User: The target is a Fido domain-containing protein from Orbiliaceae.

Target sequence: MDHETLNFPLKLAAKSHQLPEFKSLVSGRTTTRHPSLYKSDPNSTDTLNDTYERAITLMIAIRSHCKYTPEEPLSQAIQTELINLIYGSNFIEYAGTDYTTTTAICTKLFNEYVSPEEILNTLQTTTTTTTTDENTSGTTTTAVDKKGGMEVIQHAKALTYFLQKFYIEEEPLTEFLILQTHRILCEGTTHSDGTPWQEWAGIYRTHEIAASSIPPTININPSRLQKKSIFIRATAVPKYMTDMVEDFKSLTGEAEIGNFDVIDPFEIAAWLCTRFVNIHPFADGNGRVCRILLSGVLMRYTGLVACIGDEGETDSTAGGGRDEYLGIVNKANKIFHDEDGEVDVEAQTSHVRLTELVVRKVLECAERLVEVVIKAGDVEGE

Starting minibinder sequence: MSREFYLGEGSSDEMWKAFLDLVDAFDDMMIKGTEESREEFERLKKELIDRWPDLKNPLKILD

Structure prediction before any mutation:
């Protein structure tokens, strides 16, 4: 169990050394596939096309330098990206722990042969100290820390499982892979209503679900109104999941890992994430599975990830990365339903706003990684 | 995220539509904040429960 995560960043580094260099991508090609997605209008202040071009440039540069970068520094950089990804993904759901504790847990999971029980015992000592903020935190520390620590551990294990299968082993995307990812994510965790994980982990929901888009505790901005999110009827979930996986296979064709002639990997990753989250196939954990799928597609086809939500609570005055992401996903719900059964897969647009966010977050990842691969390559060349 | 509303397994199309109307009424109540909108939400909630009394298990309608 625990050794499934042991040395996983090093395994990712080793895989990256085995991959071929990217073919050159023509900057205008992807912008013409969905005209509303990328703009080249000189009268626009929109910088998305510039962000896309820079992300592609760095993606190519990182891949070409990876084979000259020692595995250890590369492994450490990859570990940081995985930690940021796990932290942000949990933070979006108000799950997991603070960043320092997430880092401590993931460092042990990736570098030490220790049990989850041993890690949680260490967490009990640490989080008693870290939960002494001004909000009477002393009494809730142990229960929340144990739950949150478990959420970090299982997110790391589920991410490792999916990346091992989909990226390292190059398995096709299947419903089984998604079901098993969800099972690992939720194993040993407790639903907010107390339901044991055995009753819902890795199992499609059989109940209907809808969500209010309006926060219950904050003044409502009418200009941002999207009343509710509606998810697929429970009886239709299996068919929608089968169709999603088949459409993904059609959209990616037989593209080689890391080489794209005809697809936009950022758009395809955002499309899958948007489709999945609007199907909402599980009782809980849909958002975290969605971001694991997003990460796997980005890793397989770009070598990079989008660490959405990794800012945490640093700047609440502007809404932050969490609020931007949730706003985008919530607004996509209506478009998803309007297009469902009406628009061929290649012409769908519900994912366009998420694609814009993905490109920005991938560029952030690329900027961190390029510094490592260039700097480490220079040192090694000496 | 916000508030989630659950409707049990085996829901008919009529029940589903009534459930969605209840969720809409909840949103209207939160936006408008009027006594009238709150009364409409409570009326639809009671109507749903009265029309389908077998919903008591696994139905989660947040109060």
């Amino acid at each position: 169990m625990d050794h499934e995560t042991l040395n996983f960043p090093l395994k990712l580094a080793a895989k990256s050394h085995q991959l071929p260099e990217f073919k050159s991508l023509v900057s205008g090609r992807t912008t013409t596939r969905h005209p509303s997605l990328y703009k080249s209008d000189p009268n626009s202040t929109d910088t998305l096309n510039d962000t896309y071009e820079r992300a592609i440039t760095l993606m190519i540069a990182i891949r070409s330098h990876c084979k000259y970068t020692p595995e250890e520094p590369l492994s450490q950089a990859i570990q940081t990206e995985l930690i940021n990804l796990i932290y942000g993904s949990n933070f979006i759901e108000y799950a997991g722990t603070d960043y320092t504790t997430t880092t401590a847990i993931c460092t042990k999971l990736f570098n030490e042969y220790v049990s989850p029980e041993e890690i949680l015992n260490t967490l009990q000592t640490t989080t008693t100290t870290t939960t002494t903020d001004e909000n009477t935190s002393g009494t809730t520390t142990t229960a929340v820390d144990k739950k949150g620590g478990m959420e970090v551990i299982q997110h790391a294990k589920a991410l490792t499982y999916f990346l091992q299968k989909f990226y390292i082993e190059e398995e096709p995307l299947t419903e089984f892979l998604i079901l098993q990812t969800h099972r690992i994510l939720c194993e040993g965790t407790t639903h907010s209503d107390g339901t044991p994980w055995q009753e819902w982990a890795g199992i499609y929901r059989t109940h209907e679900i809808a969500a209010s888009s309006i926060p219950p505790t904050i003044n409502i901005n009418p200009s941002r109104l999207q009343k509710k999110s509606i998810f697929i009827r429970a009886t239709a979930v299996p068919k929608y999941m089968t169709d999603m996986v088949e459409d993904f296979k059609s959209l990616t064709g037989e593209a080689e890992i890391g080489n794209f002639d005809v697809i936009d990997p950022f758009e395809i990753a955002a499309w899958l994430c948007t489709r999945f989250v609007n199907i909402h196939p599980f009782a809980d954990g849909n958002g975290r599975v969605c971001r694991i799928l997003l990460s796997g597609v980005l890793m397989r086809y770009t070598g990079l990830v989008a660490c959405i939500g990794d800012e945490g609570e640093t700047d609440s005055t502007a809404g932050g990365g969490r609020d931007e992401y949730l706003g985008i996903v919530n607004k996509a719900n209506k478009i998803f339903h309007d297009e469902d059964g009406e628009v061929d897969v290649e012409a769908q647009t519900s994912h366009v706003r998420l694609t814009e966010l993905v490109v920005r977050k991938v560029l952030e990842c690329a900027e961190r990684l390029v510094e490592v691969v260039i700097k480490a390559g220079d040192v090694e060349g000496e | 995220m916000s508030r989630e509303f659950y409707l049990g397994e085996g829901s008919s199309d009529e029940m589903w539509k009534a459930f969605l109307d209840l969720v809409d009424a909840f949103d209207d109540m939160m936006i408008k904040g009027t006594e009238e909108s709150r009364e409409e939400f409570e009326r639809l909630k009671k109507e749903l429960i009265d029309r389908w009394p077998d919903l008591k298990n696994p139905l989660k309608i947040l109060d």

Advisor: Every structure and outcome here reflects a computed prediction of the interface, not a laboratory measurement.

User: What does R3K/F26Y do to the starting binder?

Advisor: It is predicted to bind better, and becomes the parent sequence. In a binder loop, Lys3 keeps the backbone hydrogen bond that Arg3 makes with target Ser212. On the first helix, Tyr26 rests against the same serine, as Phe26 does, while adding a hydroxyl that may suit this polar spot. Packing against target Asp193 also passes from binder Lys60 to Leu62. This mutant alone cannot show which mutation helps.

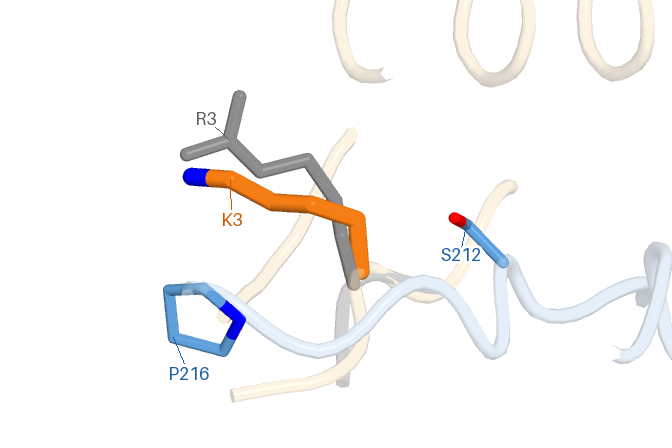
R3K near target Ser212 and Pro216, with the old side chain gray, the new one orange and target residues blue. In every panel, a dashed line is a polar contact in that particular model; a bond that most other predictions lack is treated as absent in the text.

User: What about L7P/K60H?

Advisor: This mutant is predicted to bind much worse, so the parent sequence stays. In the parent, Leu7 on the binder's first strand pairs its backbone with target Glu208, and Lys60 on the second strand forms a salt bridge with target Asp193. The mutant cannot be placed reliably on the target. Proline lacks the amide hydrogen used in strand pairing, and histidine is mostly uncharged, so either mutation could be responsible.

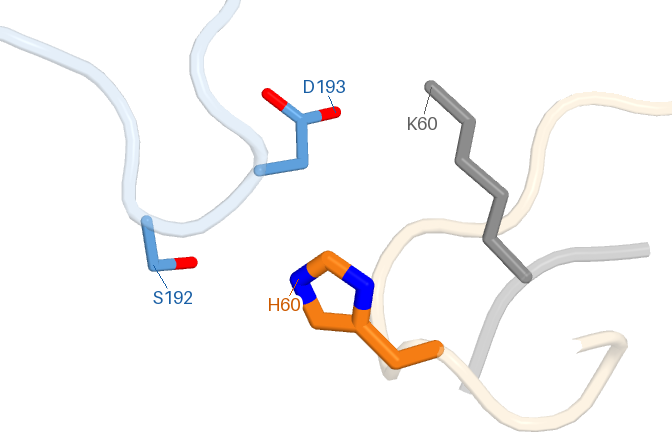
K60H with target Ser192 and Asp193.

User: How does F19H fare?

Advisor: It is predicted to weaken binding sharply and is dropped. Phe19, on the binder's first helix, lies against the target strand at Glu208, Ile209 and Ala210. With histidine, no dependable binding arrangement emerges. A smaller, more polar ring probably covers this partly hydrophobic surface poorly.

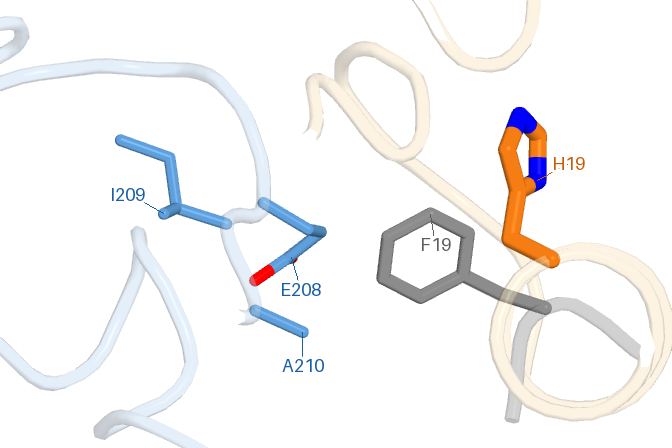
F19H beside target Glu208, Ile209 and Ala210.

User: And Y6H?

Advisor: This mutation is predicted to be beneficial, and it joins the parent sequence. Tyr6, on the binder's first strand, packs against target His207 and Ile209. His6 keeps both contacts and adds a hydrogen bond to His207, suggesting that a ring with polar nitrogens fits well here. Elsewhere, binder Glu4 gains a hydrogen bond to target His280 and binder Asn57 meets target His207, while binder Ile31 loses contact with target Pro222.

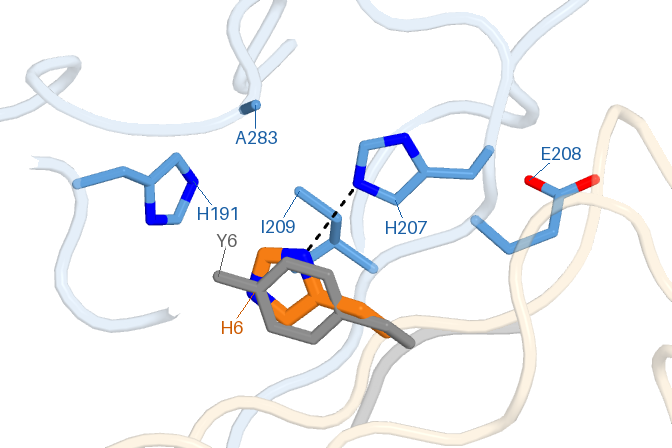
Y6H among target His191, His207, Glu208, Ile209 and Ala283.

User: What happens with L7F?

Advisor: The mutant is predicted to bind better, so Phe7 is carried forward. Like leucine, it makes a backbone hydrogen bond with target Glu208. Binder Gly10 and Ser11 lose backbone hydrogen bonds to target Thr206 and Glu208, respectively. Phenylalanine generally suits strands, but the contacts do not explain the gain.

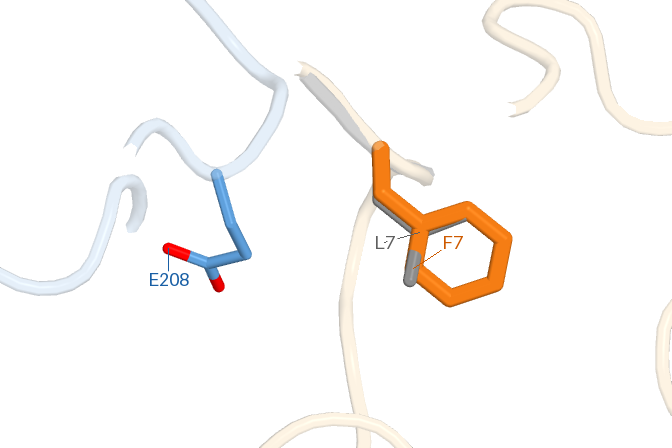
L7F next to target Glu208.

User: What does the reversal Y26F do?

Advisor: It is predicted to weaken binding, and Tyr26 stays. Either ring sits against target Ser212, and the mutant even adds contacts from binder Glu9 and Gly10 to target Thr206. Because only position 26 changes, the comparison favors tyrosine and suggests that it contributes to the earlier R3K/F26Y result. Its hydroxyl has no identified hydrogen-bond partner on the target, so the reason is uncertain.

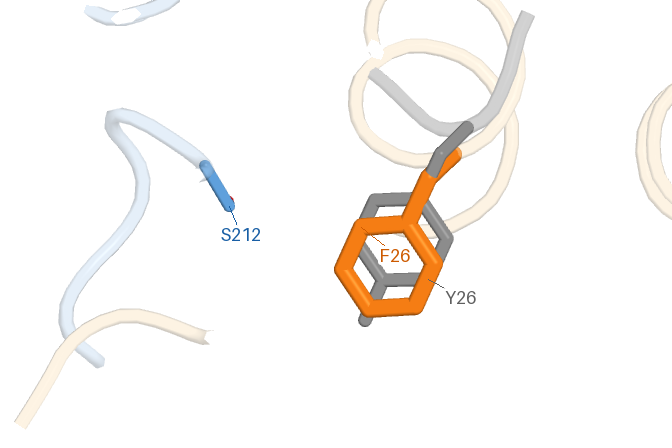
Y26F next to target Ser212.

User: How about G8Q?

Advisor: G8Q is predicted to be strongly deleterious and is not kept. Gly8, in the loop after the binder's first strand, only grazes target Thr206, His207 and Glu208, and glutamine merely brushes Glu208. Binder Glu9 gains contact with target Thr206, but binder Ser11 loses its packing against target Glu208 and hydrogen bonds to Glu208 and Arg233. Glycine may permit a loop shape that positions Ser11.

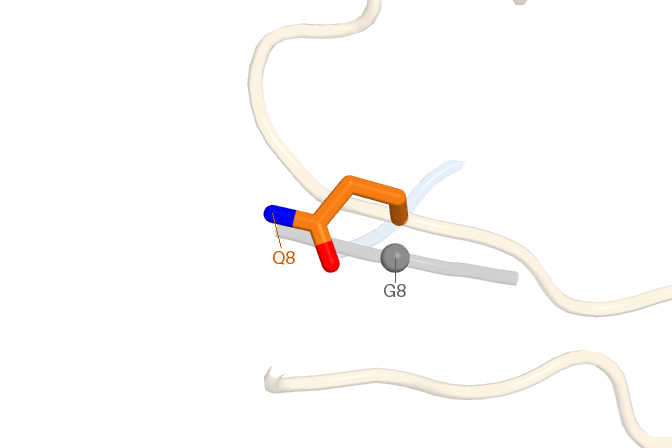
G8Q, with no target residue near enough to be drawn.

User: What is the effect of E4D?

Advisor: The mutant is predicted to bind far worse, leaving the parent sequence unchanged. Glu4, on the binder's first strand, leans on target Ile209 and hydrogen-bonds to target His280. Asp4 does neither and only skims target Ala210 and Ala211, while binder Ser11 loses packing against target Glu208. Aspartate has the same charge but is one methylene shorter, so reach seems to matter.

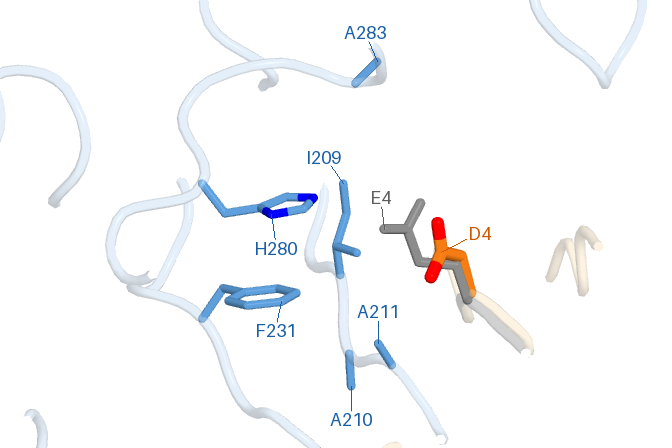
E4D with target Ile209, Ala210, Ala211, Phe231, His280 and Ala283.

User: And the same substitution at position 9, E9D?

Advisor: That one is predicted to be neutral, and the parent sequence keeps Glu9. This binder loop residue has only glancing contact with target Thr206 and His207, and Asp9 just brushes Thr206, so shortening it probably costs little. Binder Ser11 again loses contacts with target Glu208 and Arg233, which cautions against blaming the G8Q result on Ser11 alone.

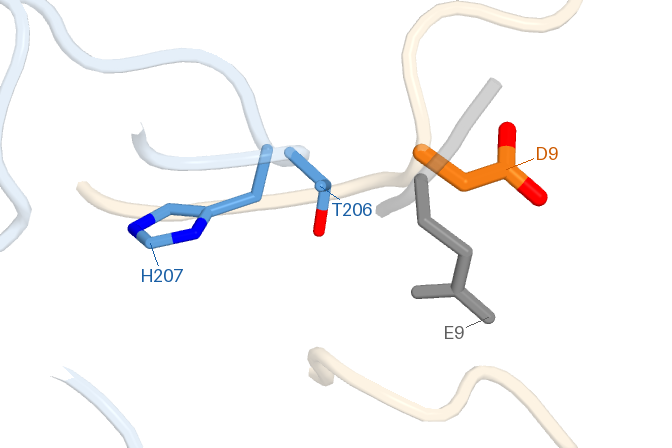
E9D near target Thr206 and His207.

User: What does D27Y do?

Advisor: It is predicted to weaken binding greatly and is set aside. From the binder's first helix, Asp27 hydrogen-bonds to target Ser212 and to the backbone of target Lys228. The tyrosine mutant has no trustworthy position on the target. A bulky ring probably cannot reproduce the bonds of a compact carboxylate.

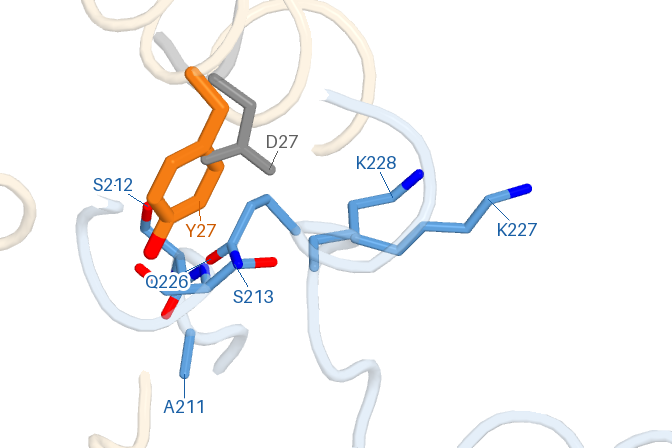
D27Y laid onto the parent's pose, with target residues including Ser212, Lys227 and Lys228.

User: How does S2R/D27R compare?

Advisor: This pair is also predicted to bind much worse than the parent sequence, which stays. Ser2, in the binder's opening loop, has little contact with target Ser212, Ser213 and Ile214. The mutant's placement is too uncertain to assign new contacts. Losing Asp27's hydrogen bonds and putting a positive charge near target Lys228 is a plausible cause, consistent with D27Y, but S2R could contribute too.

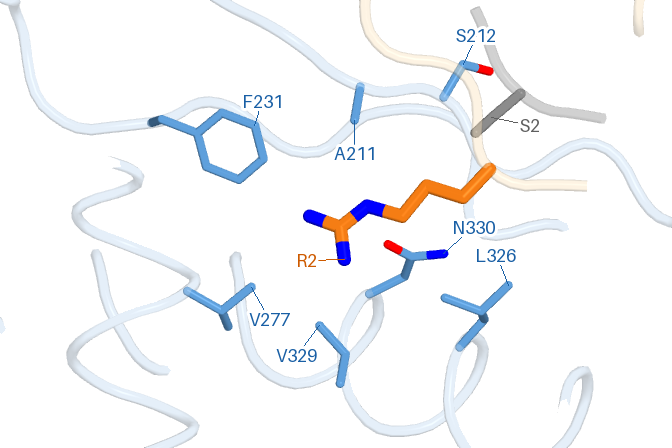
S2R with target residues including Ala211, Ser212 and Phe231.

User: What about F7Y/W16R?

Advisor: Together they are predicted to be highly deleterious, and neither is kept. In the parent, Trp16 on the binder's first helix nestles against target Glu208, Ile230 and Arg233, while binder Phe7 pairs with the Glu208 backbone. The mutant yields no reliable complex. Tyrosine could keep that backbone bond, whereas arginine replaces a broad ring with a positive charge near Arg233. W16R is therefore the likelier cause, though it is not tested alone.

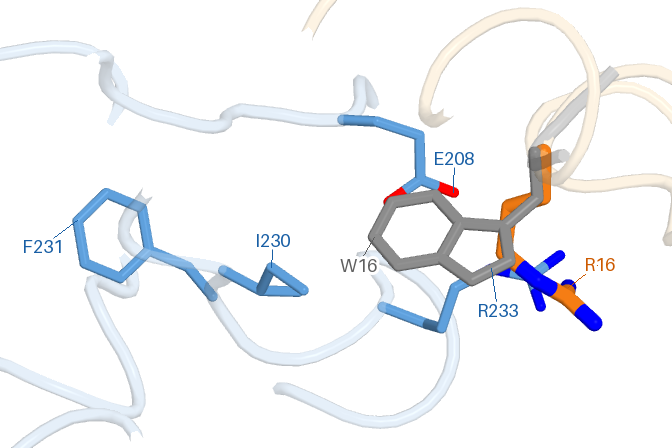
W16R laid onto the parent's pose, with target Glu208, Ile230, Phe231 and Arg233.

User: And F5M/K60R?

Advisor: This mutant is predicted to bind worse, so the parent sequence stands. Binder Met5 retains Phe5's backbone hydrogen bond with target Ala210. Binder Arg60 keeps the salt bridge to target Asp193 but lacks the packing that Lys60 has there in the current parent. Binder Val23 gains contact with target Ala210, and binder Ser11 loses a hydrogen bond to target Arg233. The cost might lie in poorer packing at Asp193 or in removing a ring that supports the strand, and the two cannot be separated.

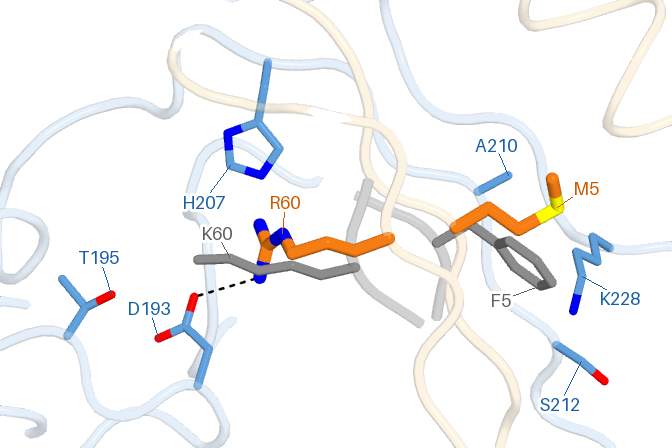
F5M/K60R with target Asp193, Thr195, His207, Ala210, Ser212 and Lys228.

User: Which sequence ranks highest overall?

Advisor: The one carrying R3K/Y6H/L7F/F26Y. It is predicted to bind far better than the start, and its interface is modelled with confidence.

Final sequence: MSKEFHFGEGSSDEMWKAFLDLVDAYDDMMIKGTEESREEFERLKKELIDRWPDLKNPLKILD

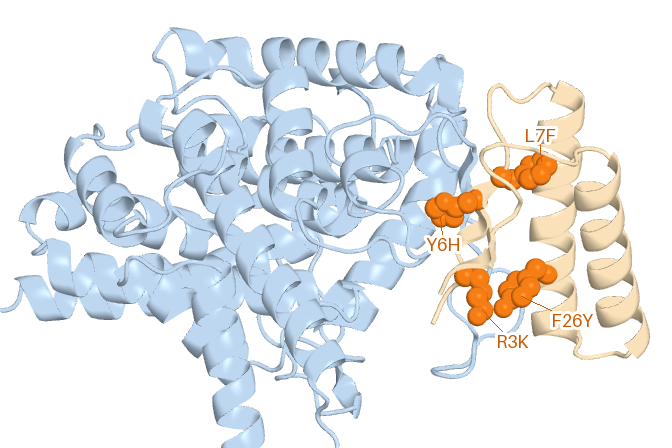
The final complex, with the target pale blue, the binder pale orange and side chains that differ from the start as orange spheres.

User: What does this target want from a binder?

Advisor: The predictions favor backbone pairing from binder positions 3, 5 and 7 to target Ser212, Ala210 and Glu208. Along that strand, they prefer glutamate at 4 to reach target His280, histidine at 6 to bond with target His207, and phenylalanine at 7, followed by glycine at 8. Position 9 accepts either acidic residue.

On the binder's helix, they favor aromatic Trp16 and Phe19 over the target strand, tyrosine at 26, and a compact hydrogen-bond acceptor, Asp27. Salt bridges join binder Asp13, Asp24 and Lys60 to target Arg233, Lys228 and Asp193, respectively, though Asp13 and Asp24 are never varied.

The predictions argue against shortening Glu4, or placing glutamine at 8, histidine at 19 or a bulky residue at 27. Proline at 7 and arginine at 16 also look risky, although each appears only in a double mutant.